The target was arsenate reductase (glutaredoxin) from Gammaproteobacteria.

Target sequence: MCLINIYHNPKCSKSRKTLEILRKKKKKPKVIHYLIETPKDFELIRIANMLNKKVSEIVRVKDISIERERLLLSMDNYSISRWLSDNPKYIERPIVINHKKNKAVICRPPEKVLEVL

Starting minibinder sequence: SVEGMSPLEKAKYLDENTKEYLRSVPPEEVIRAFGFEDEEDKRDLRKEYRELKEEARREGRPFNQ

Co-folded model of the target and the binder:
């Protein structure tokens, strides 16, 4: 049995498609609705590390104001992780972690999930 | 909106039913009922709707709209 987690937003089409791919591959992922059961700051740092990214690189910047973006760029990794934990709508999604293989990926496009299976 | 649902209930409903729901209602109703706010999410939902409608047309299936 694979120990796969998906950080999921059901309003996001890429997140739904990624989950569909996992299920078609007969994986039984743990579905984490991160907007409801939000990761803590230290968990976000761990996730970013598994992605080989800074926490700033998992922030959704498309709908963020220029003023907020400038503020985030001035913040350290821990300060950003705390801010994301308090503002989970800005977490990029979906994130898939395969704990058995110690691999993580942001599934944009959804087919990138295959990289960690 | 399925106005009695908790946030988790809405999340599970969308996971299980979005394609089927889009076959009977336009995306703007889904957006309103479930409170979609993210512009990428709205755009992608509308794209899904168009793809389902085009798929049904090519296959000769009714598309309830």
């Amino acid at each position: 049995m694979c120990l796969i987690n998906i950080y999921h937003n059901p309003k996001c089409s890429k997140s739904r498609k990624t989950l569909e791919i996992l299920r078609k591959k007969k994986k039984k992922p743990k579905v984490i609705h991160y907007l409801i059961e939000t990761p803590k700051d230290f968990e976000l740092i761990r996730i970013a590390n598994m992605l080989n990214k800074k926490v700033s690189e998992i922030v959704r910047v498309k709908d963020i104001s220029i003023e907020r973006e400038r503020l985030l760029l001035s913040m350290d990794n821990y300060s950003i992780s705390r801010w994301l934990s308090d503002n989970p709508k800005y977490i990029e999604r979906p994130i898939v972690i395969n704990h058995k293989k110690n691999k993580a990926v942001i599934c944009r496009p959804p087919e990138k999930v295959l990289e960690v299976l | 909106s399925v106005e009695g649902m908790s946030p988790l209930e809405k999340a599970k409903y969308l996971d299980e039913n979005t394609k089927e729901y889009l076959r009977s209602v336009p995306p703007e109703e889904v957006i309103r009922a479930f409170g979609f706010e993210d512009e990428e999410d709205k755009r992608d939902l509308r794209k899904e709707y168009r793809e389902l409608k085009e798929e049904a047309r090519r296959e000769g299936r009714p598309f309830n709209q």

All structures and binding effects described here were predicted by computation, and none was measured.

## Variant 1: F34M

Binder residue F34, in helix 2, hydrogen-bonded through its backbone to target K11. The F34M substitution was predicted to enhance affinity for the target. Methionine kept that bond, while binder P7 lost contact with target I36, so the contacts did not explain the gain. This variant became the parent sequence, on which the next mutations were made.

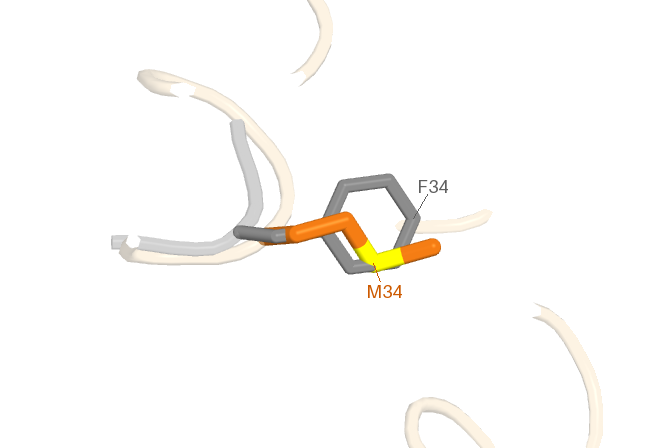
Close-up of F34M, with the old side chain gray and the new one orange; target residues, blue in other close-ups, are too distant to appear. In every panel, a dashed line is a polar contact in that particular model; a bond that most other predictions lack is treated as absent in the text.

## Variant 2: L14M/R46F

Binder L14, in helix 1, rested against target P10, whereas R46, in helix 3, had no lasting contact with the target. Predicted affinity for L14M/R46F was severely compromised. M14 reached target P10 and K11, and F46 found no steady partner. Binder P7 regained target I36, but binder D44 came away from target S13. The loss could not be assigned to either mutation alone.

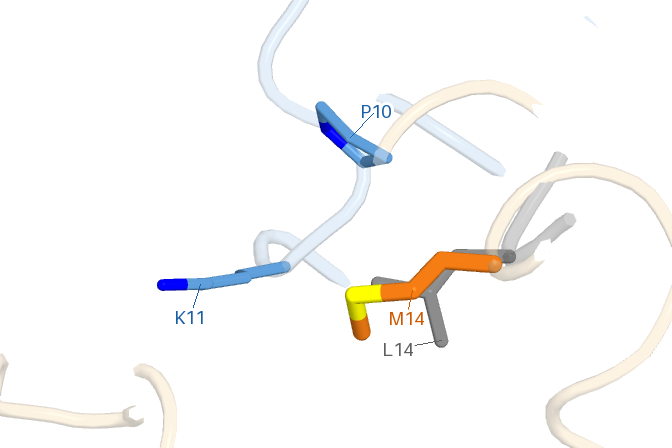
L14M beside target P10 and K11.

## Variant 3: L14M/D41E

L14M, at the contact with target P10, was next paired with a mutation of binder D41, which lay against target K11 and formed a salt bridge from helix 3 to target R93. The pair was flagged as probably far looser than the parent sequence in the predictions. The binder could not be placed reliably, leaving its new contacts and each mutation's share unknown.

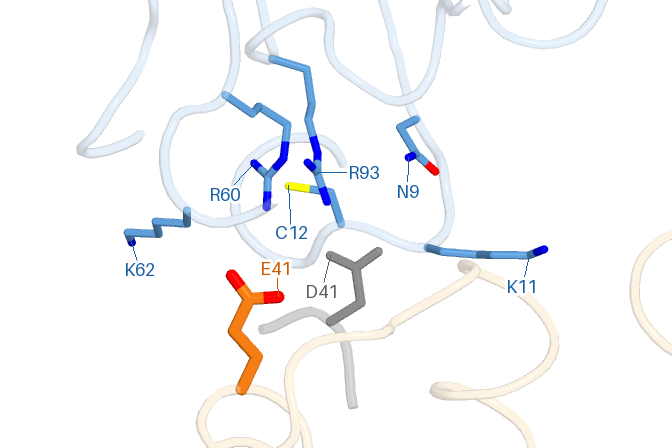
D41E laid onto the parent's pose, near target K11, R60, K62 and R93.

## Variant 4: D41E

Alone, D41E lengthened the acidic side chain beside target K11 and R93 by one methylene group. It seemed to diminish predicted affinity sharply, and no dependable complex emerged. This mutation was thus enough to account for the previous result. The charge was unchanged, so the longer side chain may have put its carboxylate where the site could not accommodate it.

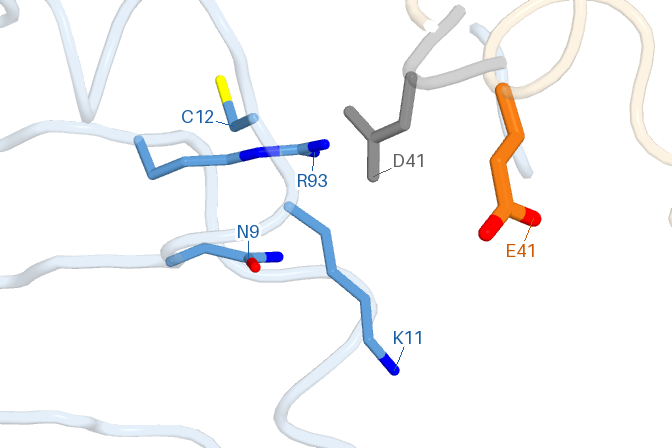
D41E overlaid on the parent's pose, with target N9, K11, C12 and R93.

## Variant 5: D15G/F36L

Binder D15, in helix 1, hydrogen-bonded to target H8 and H33, and the binder's loop residue F36 leaned on target K11. D15G/F36L left the design a weaker binder in the predictions.

L36 still met K11, but G15 only grazed target P10 and R16, and the binder shifted. Binder K12, E16 and T18 gained interactions with target H33, R23 and R16, respectively. Meanwhile, binder A11 and L14 left P10, and M34 lost its backbone bond to K11. Glycine removes the carboxylate and tends to destabilize helices, a plausible cause, although its effect was not isolated.

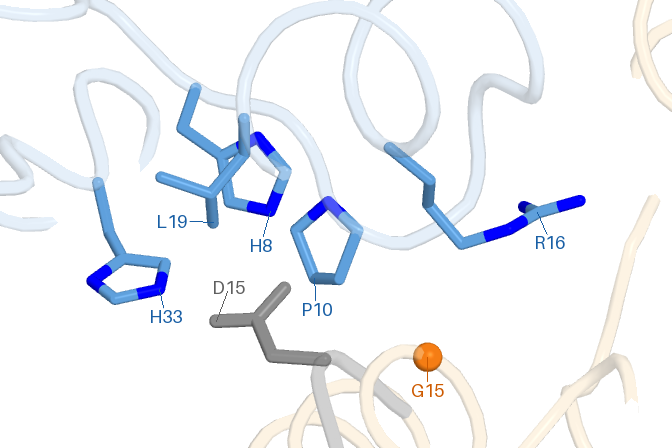
D15G among target H8, P10, R16, L19 and H33.

## Variant 6: T18L/D41Y

Binder T18, in helix 1, touched target R16, while D41 sat against target K11 and paired with R93. With T18L/D41Y, predicted affinity improved over the parent sequence.

L18 stayed against R16. Y41 hydrogen-bonded to target N9 and R93 and nestled against K11 and C12. Tyrosine may suit this spot because it combines a broad ring with a polar tip, though leucine could also have contributed.

Elsewhere, binder P7 regained target I36, and target R23 gained a backbone hydrogen bond with binder D15 and a salt bridge with E16. Binder A11 lost target P10, and binder E40 lost its salt bridges to target K14 and R60. Both mutations joined F34M in the parent sequence.

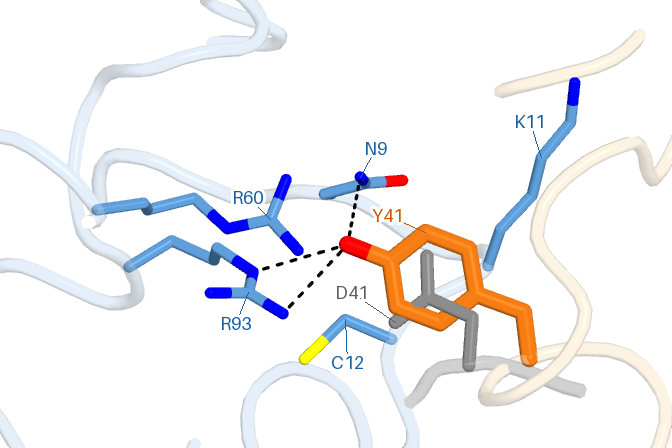
D41Y with target N9, K11, C12, R60 and R93.

## Variant 7: P7E/E40S

Binder P7, early in helix 1, contacted target I36, while E40, in helix 3, now only brushed target R60 and R93. The P7E/E40S substitutions were predicted to reduce affinity greatly, and no trustworthy binding mode was found. Adding charge beside a hydrophobic isoleucine or removing it near the arginines could each have been costly.

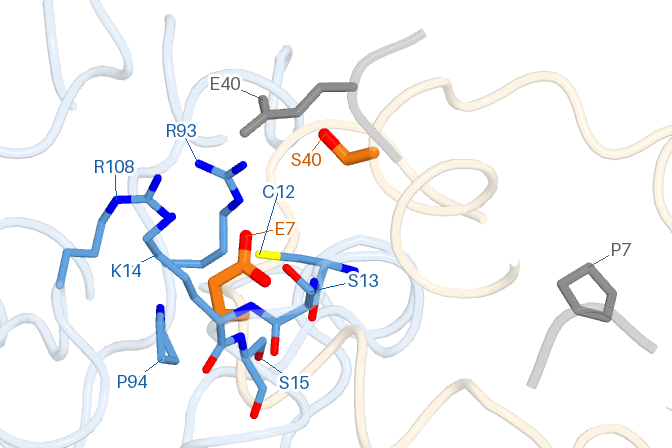
E40S and P7E laid onto the parent's pose, with target residues including K14, R93 and R108.

## Variant 8: P7L

P7L exchanged the proline against target I36 for another nonpolar residue. Predicted affinity was essentially unaltered. Leucine kept the I36 contact, suggesting that this position did not depend on proline's rigid ring. The parent sequence retained P7.

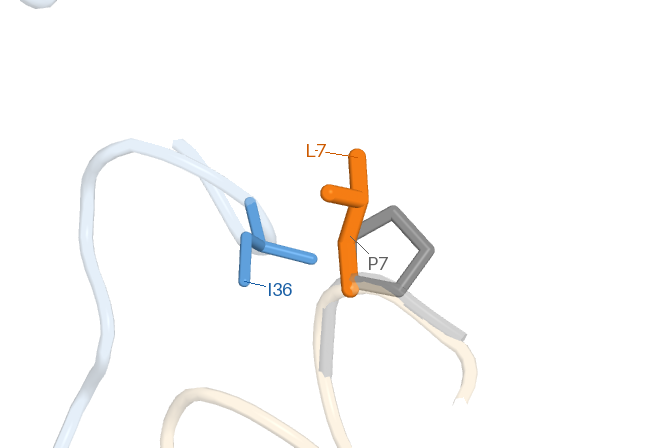
P7L beside target I36.

## Variant 9: A11L

Binder A11, in helix 1, sat against target H33. A11L was flagged by the prediction as probably much looser than the parent sequence. The binder had no reliable placement. An alanine at an interface often lets a helix approach closely, and leucine may have been too bulky for that fit.

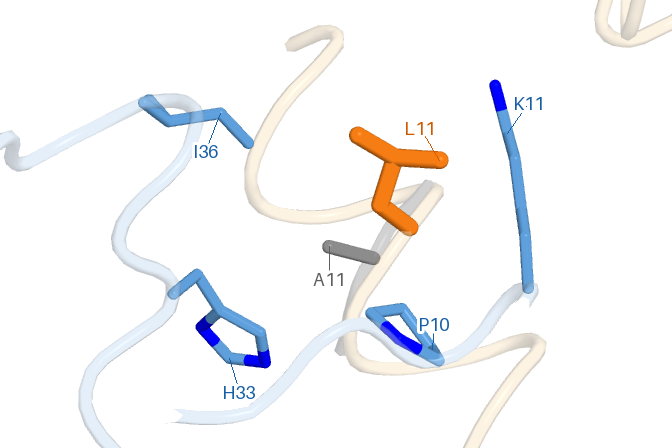
A11L superimposed on the parent's pose, near target P10, K11, H33 and I36.

## Variant 10: E16I

Binder E16, in helix 1, formed a salt bridge with target R23. E16I seemed to diminish computed affinity greatly, leaving no credible complex to inspect. Isoleucine cannot pair with arginine's charge, and its branching near the backbone suits helices less well. Either property may have mattered.

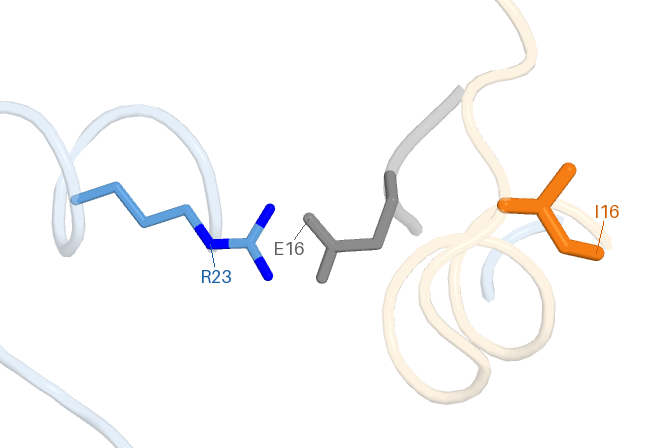
E16I laid onto the parent's pose beside target R23.

## Variant 11: E48D

Binder E48, in helix 3, formed a salt bridge with target R16. E48D left the design about an equally good binder, as modelled. The shorter aspartate still paired with R16, although binder D44 lost its hydrogen bond to target S13. Arginine's long, flexible side chain may have absorbed the difference in reach. The parent sequence kept E48.

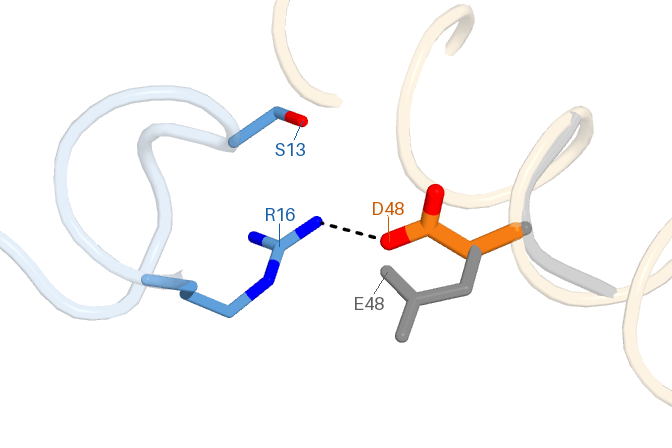
E48D with target S13 and R16.

## Variant 12: K12L/E16Y

In the binder's first helix, K12 made only glancing contact with target H33, while E16 paired with target R23. With K12L/E16Y, predicted affinity fell far below that of the parent sequence. The new contacts could not be resolved. As with E16I, removing the acid opposite R23 was a plausible cause, though K12L was never tested alone.

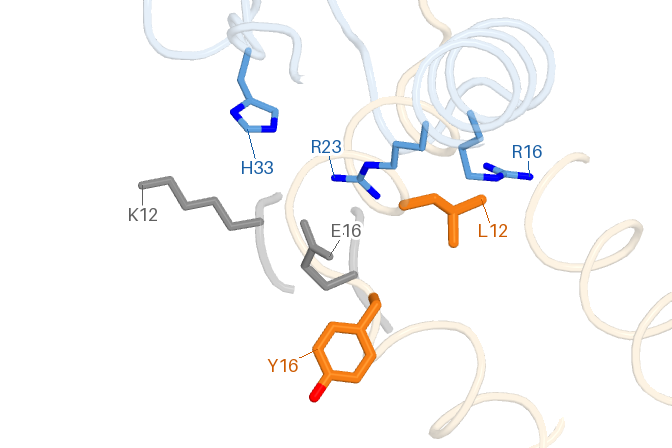
E16Y and K12L overlaid on the parent's pose, with target R16, R23 and H33.

## Variant 13: E40V/Y41F

Binder E40 lay at the fringe of target R60 and R93. Its neighbor Y41 hydrogen-bonded to target N9 and R93 and rested on K11 and C12. The E40V/Y41F substitutions were predicted to reduce affinity severely, and the binder's position became uncertain. Phenylalanine lacks tyrosine's hydroxyl, so lost hydrogen bonding was one likely explanation. Valine also removed a negative charge and could have weakened helix 3.

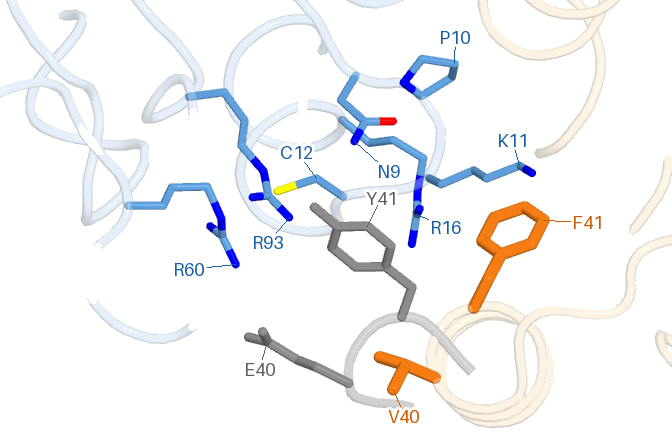
Y41F and E40V with target residues including N9, K11, C12, R60 and R93.

## Variant 14: P7H/L14Q

Binder P7 and L14 made nonpolar contacts with target I36 and P10, respectively. Expected affinity for P7H/L14Q was badly compromised. No convincing arrangement of the complex emerged. Both mutations put more polar groups against hydrocarbon side chains, which cannot replace the hydrogen bonds those groups make with water. Either could have driven the loss.

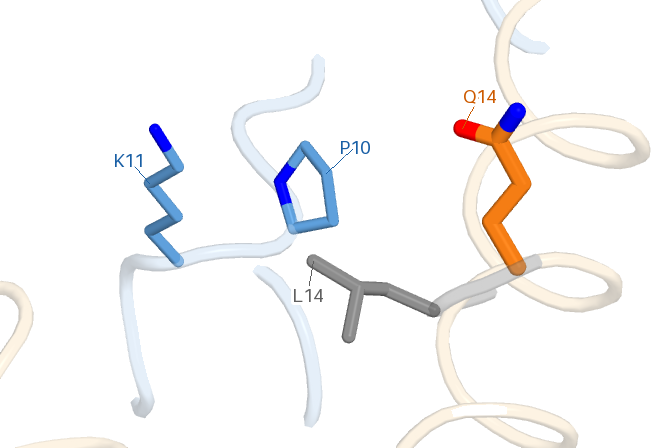
L14Q laid onto the parent's pose, near target P10 and K11.

## Variant 15: E48L

E48L placed a nonpolar side chain where the binder's glutamate had paired with target R16. It was flagged as probably far looser than the parent sequence in the modelling, with no dependable placement. Since aspartate had been tolerated here, negative charge appeared to matter more than exact length.

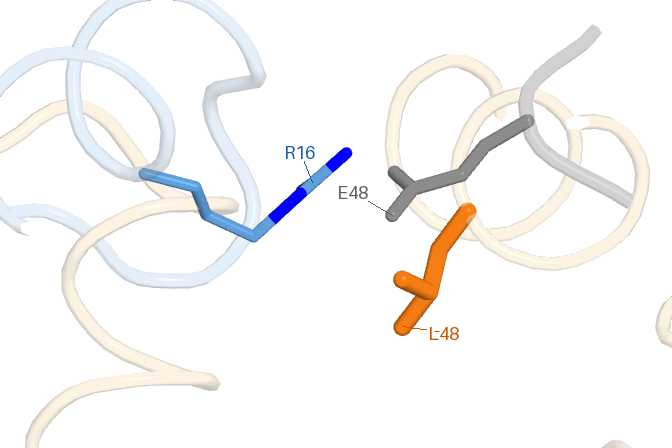
E48L superimposed on the parent's pose beside target R16.

## Variant 16: A11H/D44E

Binder A11 touched target H33, while D44, in helix 3, lay against target S13 and hydrogen-bonded to it. A11H/D44E seemed to diminish predicted affinity steeply. No new contacts could be trusted. Histidine may have crowded position 11, as suspected for leucine, but lengthening D44 could also have disturbed its bond to S13.

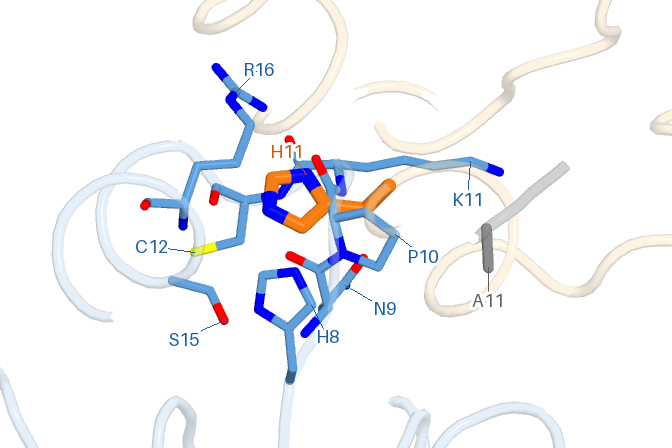
A11H overlaid on the parent's pose, with target residues including H8, N9, P10 and K11.

## Variant 17: D44L

D44L replaced the binder's hydrogen-bonding partner for target S13 with a hydrocarbon of similar shape. It left the design a much weaker predicted binder. The binder adopted a different pose, in which L44 had no consistent contact with the target. The aspartate's polar interaction may therefore have helped hold helix 3 in place.

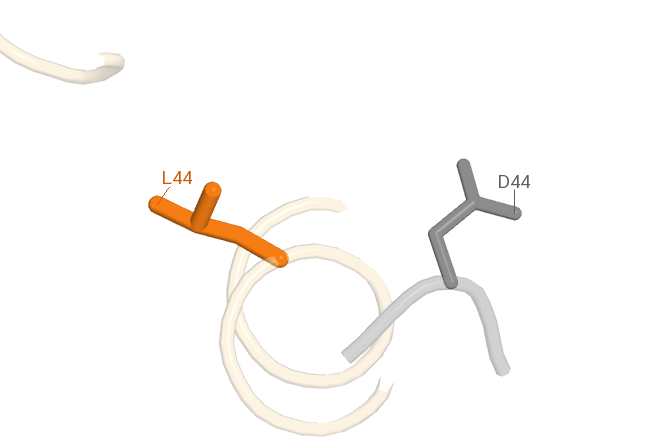
D44L with the old binder laid onto the new pose and no target residue near enough to draw.

## Variant 18: L8V/L18D

In binder helix 1, L8 rested against target H33 and I36, and L18 against target R16. With L8V/L18D, predicted affinity was greatly diminished versus the parent sequence. The complex could not be modelled with confidence. Valine may have been too short to span H33 and I36. Aspartate, despite its charge being opposite to arginine's, offers less packing surface and favors helices less than leucine. These possibilities were not separated.

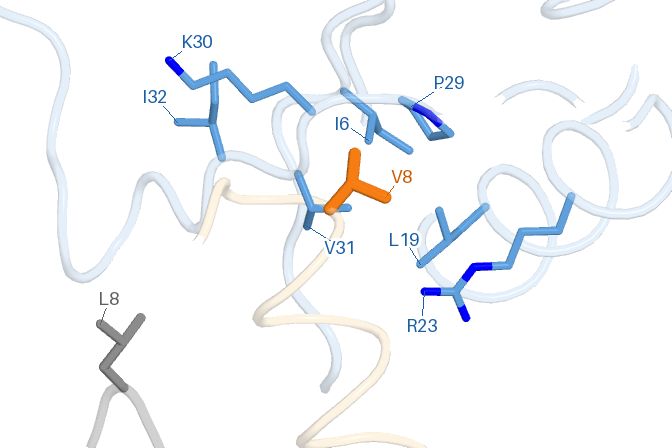
L8V laid onto the parent's pose, with target residues including L19, R23, V31 and I32.

## What the predictions favored

The best design carried F34M/T18L/D41Y. It was predicted to bind far better than the starting sequence, and its interface was modelled with confidence.

Final sequence: SVEGMSPLEKAKYLDENLKEYLRSVPPEEVIRAMGFEDEEYKRDLRKEYRELKEEARREGRPFNQ

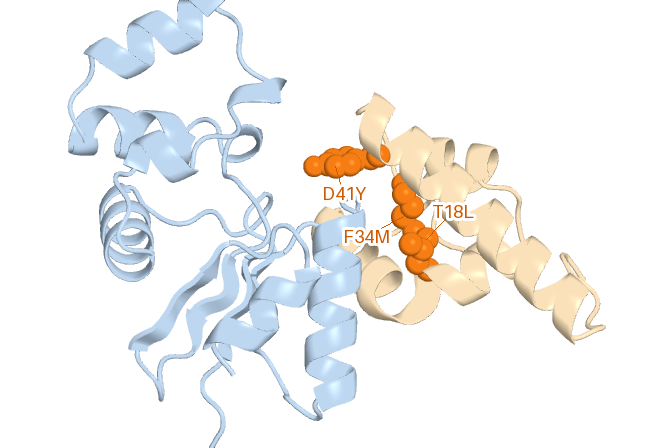
The final complex, with the target pale blue, the binder pale orange and the side chains changed from the start shown as orange spheres.

Along binder helix 1, the predictions favored nonpolar contacts: proline or leucine at position 7 against target I36, L8 against H33 and I36, a small A11 against H33, L14 against P10, and L18 against R16. Polar contacts accompanied them, with binder D15 bonding to target H8 and H33, E16 pairing with target R23, and K19 with target E20.

Further along the binder, M34 and G35 held target K11 through backbone hydrogen bonds, F36 lay against it, and D38 paired with target R60. In helix 3, the favored arrangement was tyrosine at 41 for target N9, K11, C12 and R93, aspartate at 44 for target S13, and either acid at 48 for target R16.

The clearest things to avoid, on the evidence of single mutations, were added bulk at binder position 11, glutamate at 41, and hydrophobic replacements for the acids at 16, 44 and 48. Paired mutations argued more tentatively against glycine at 15, removing the hydroxyl at 41, and shortening or adding polarity to the nonpolar side chains of helix 1.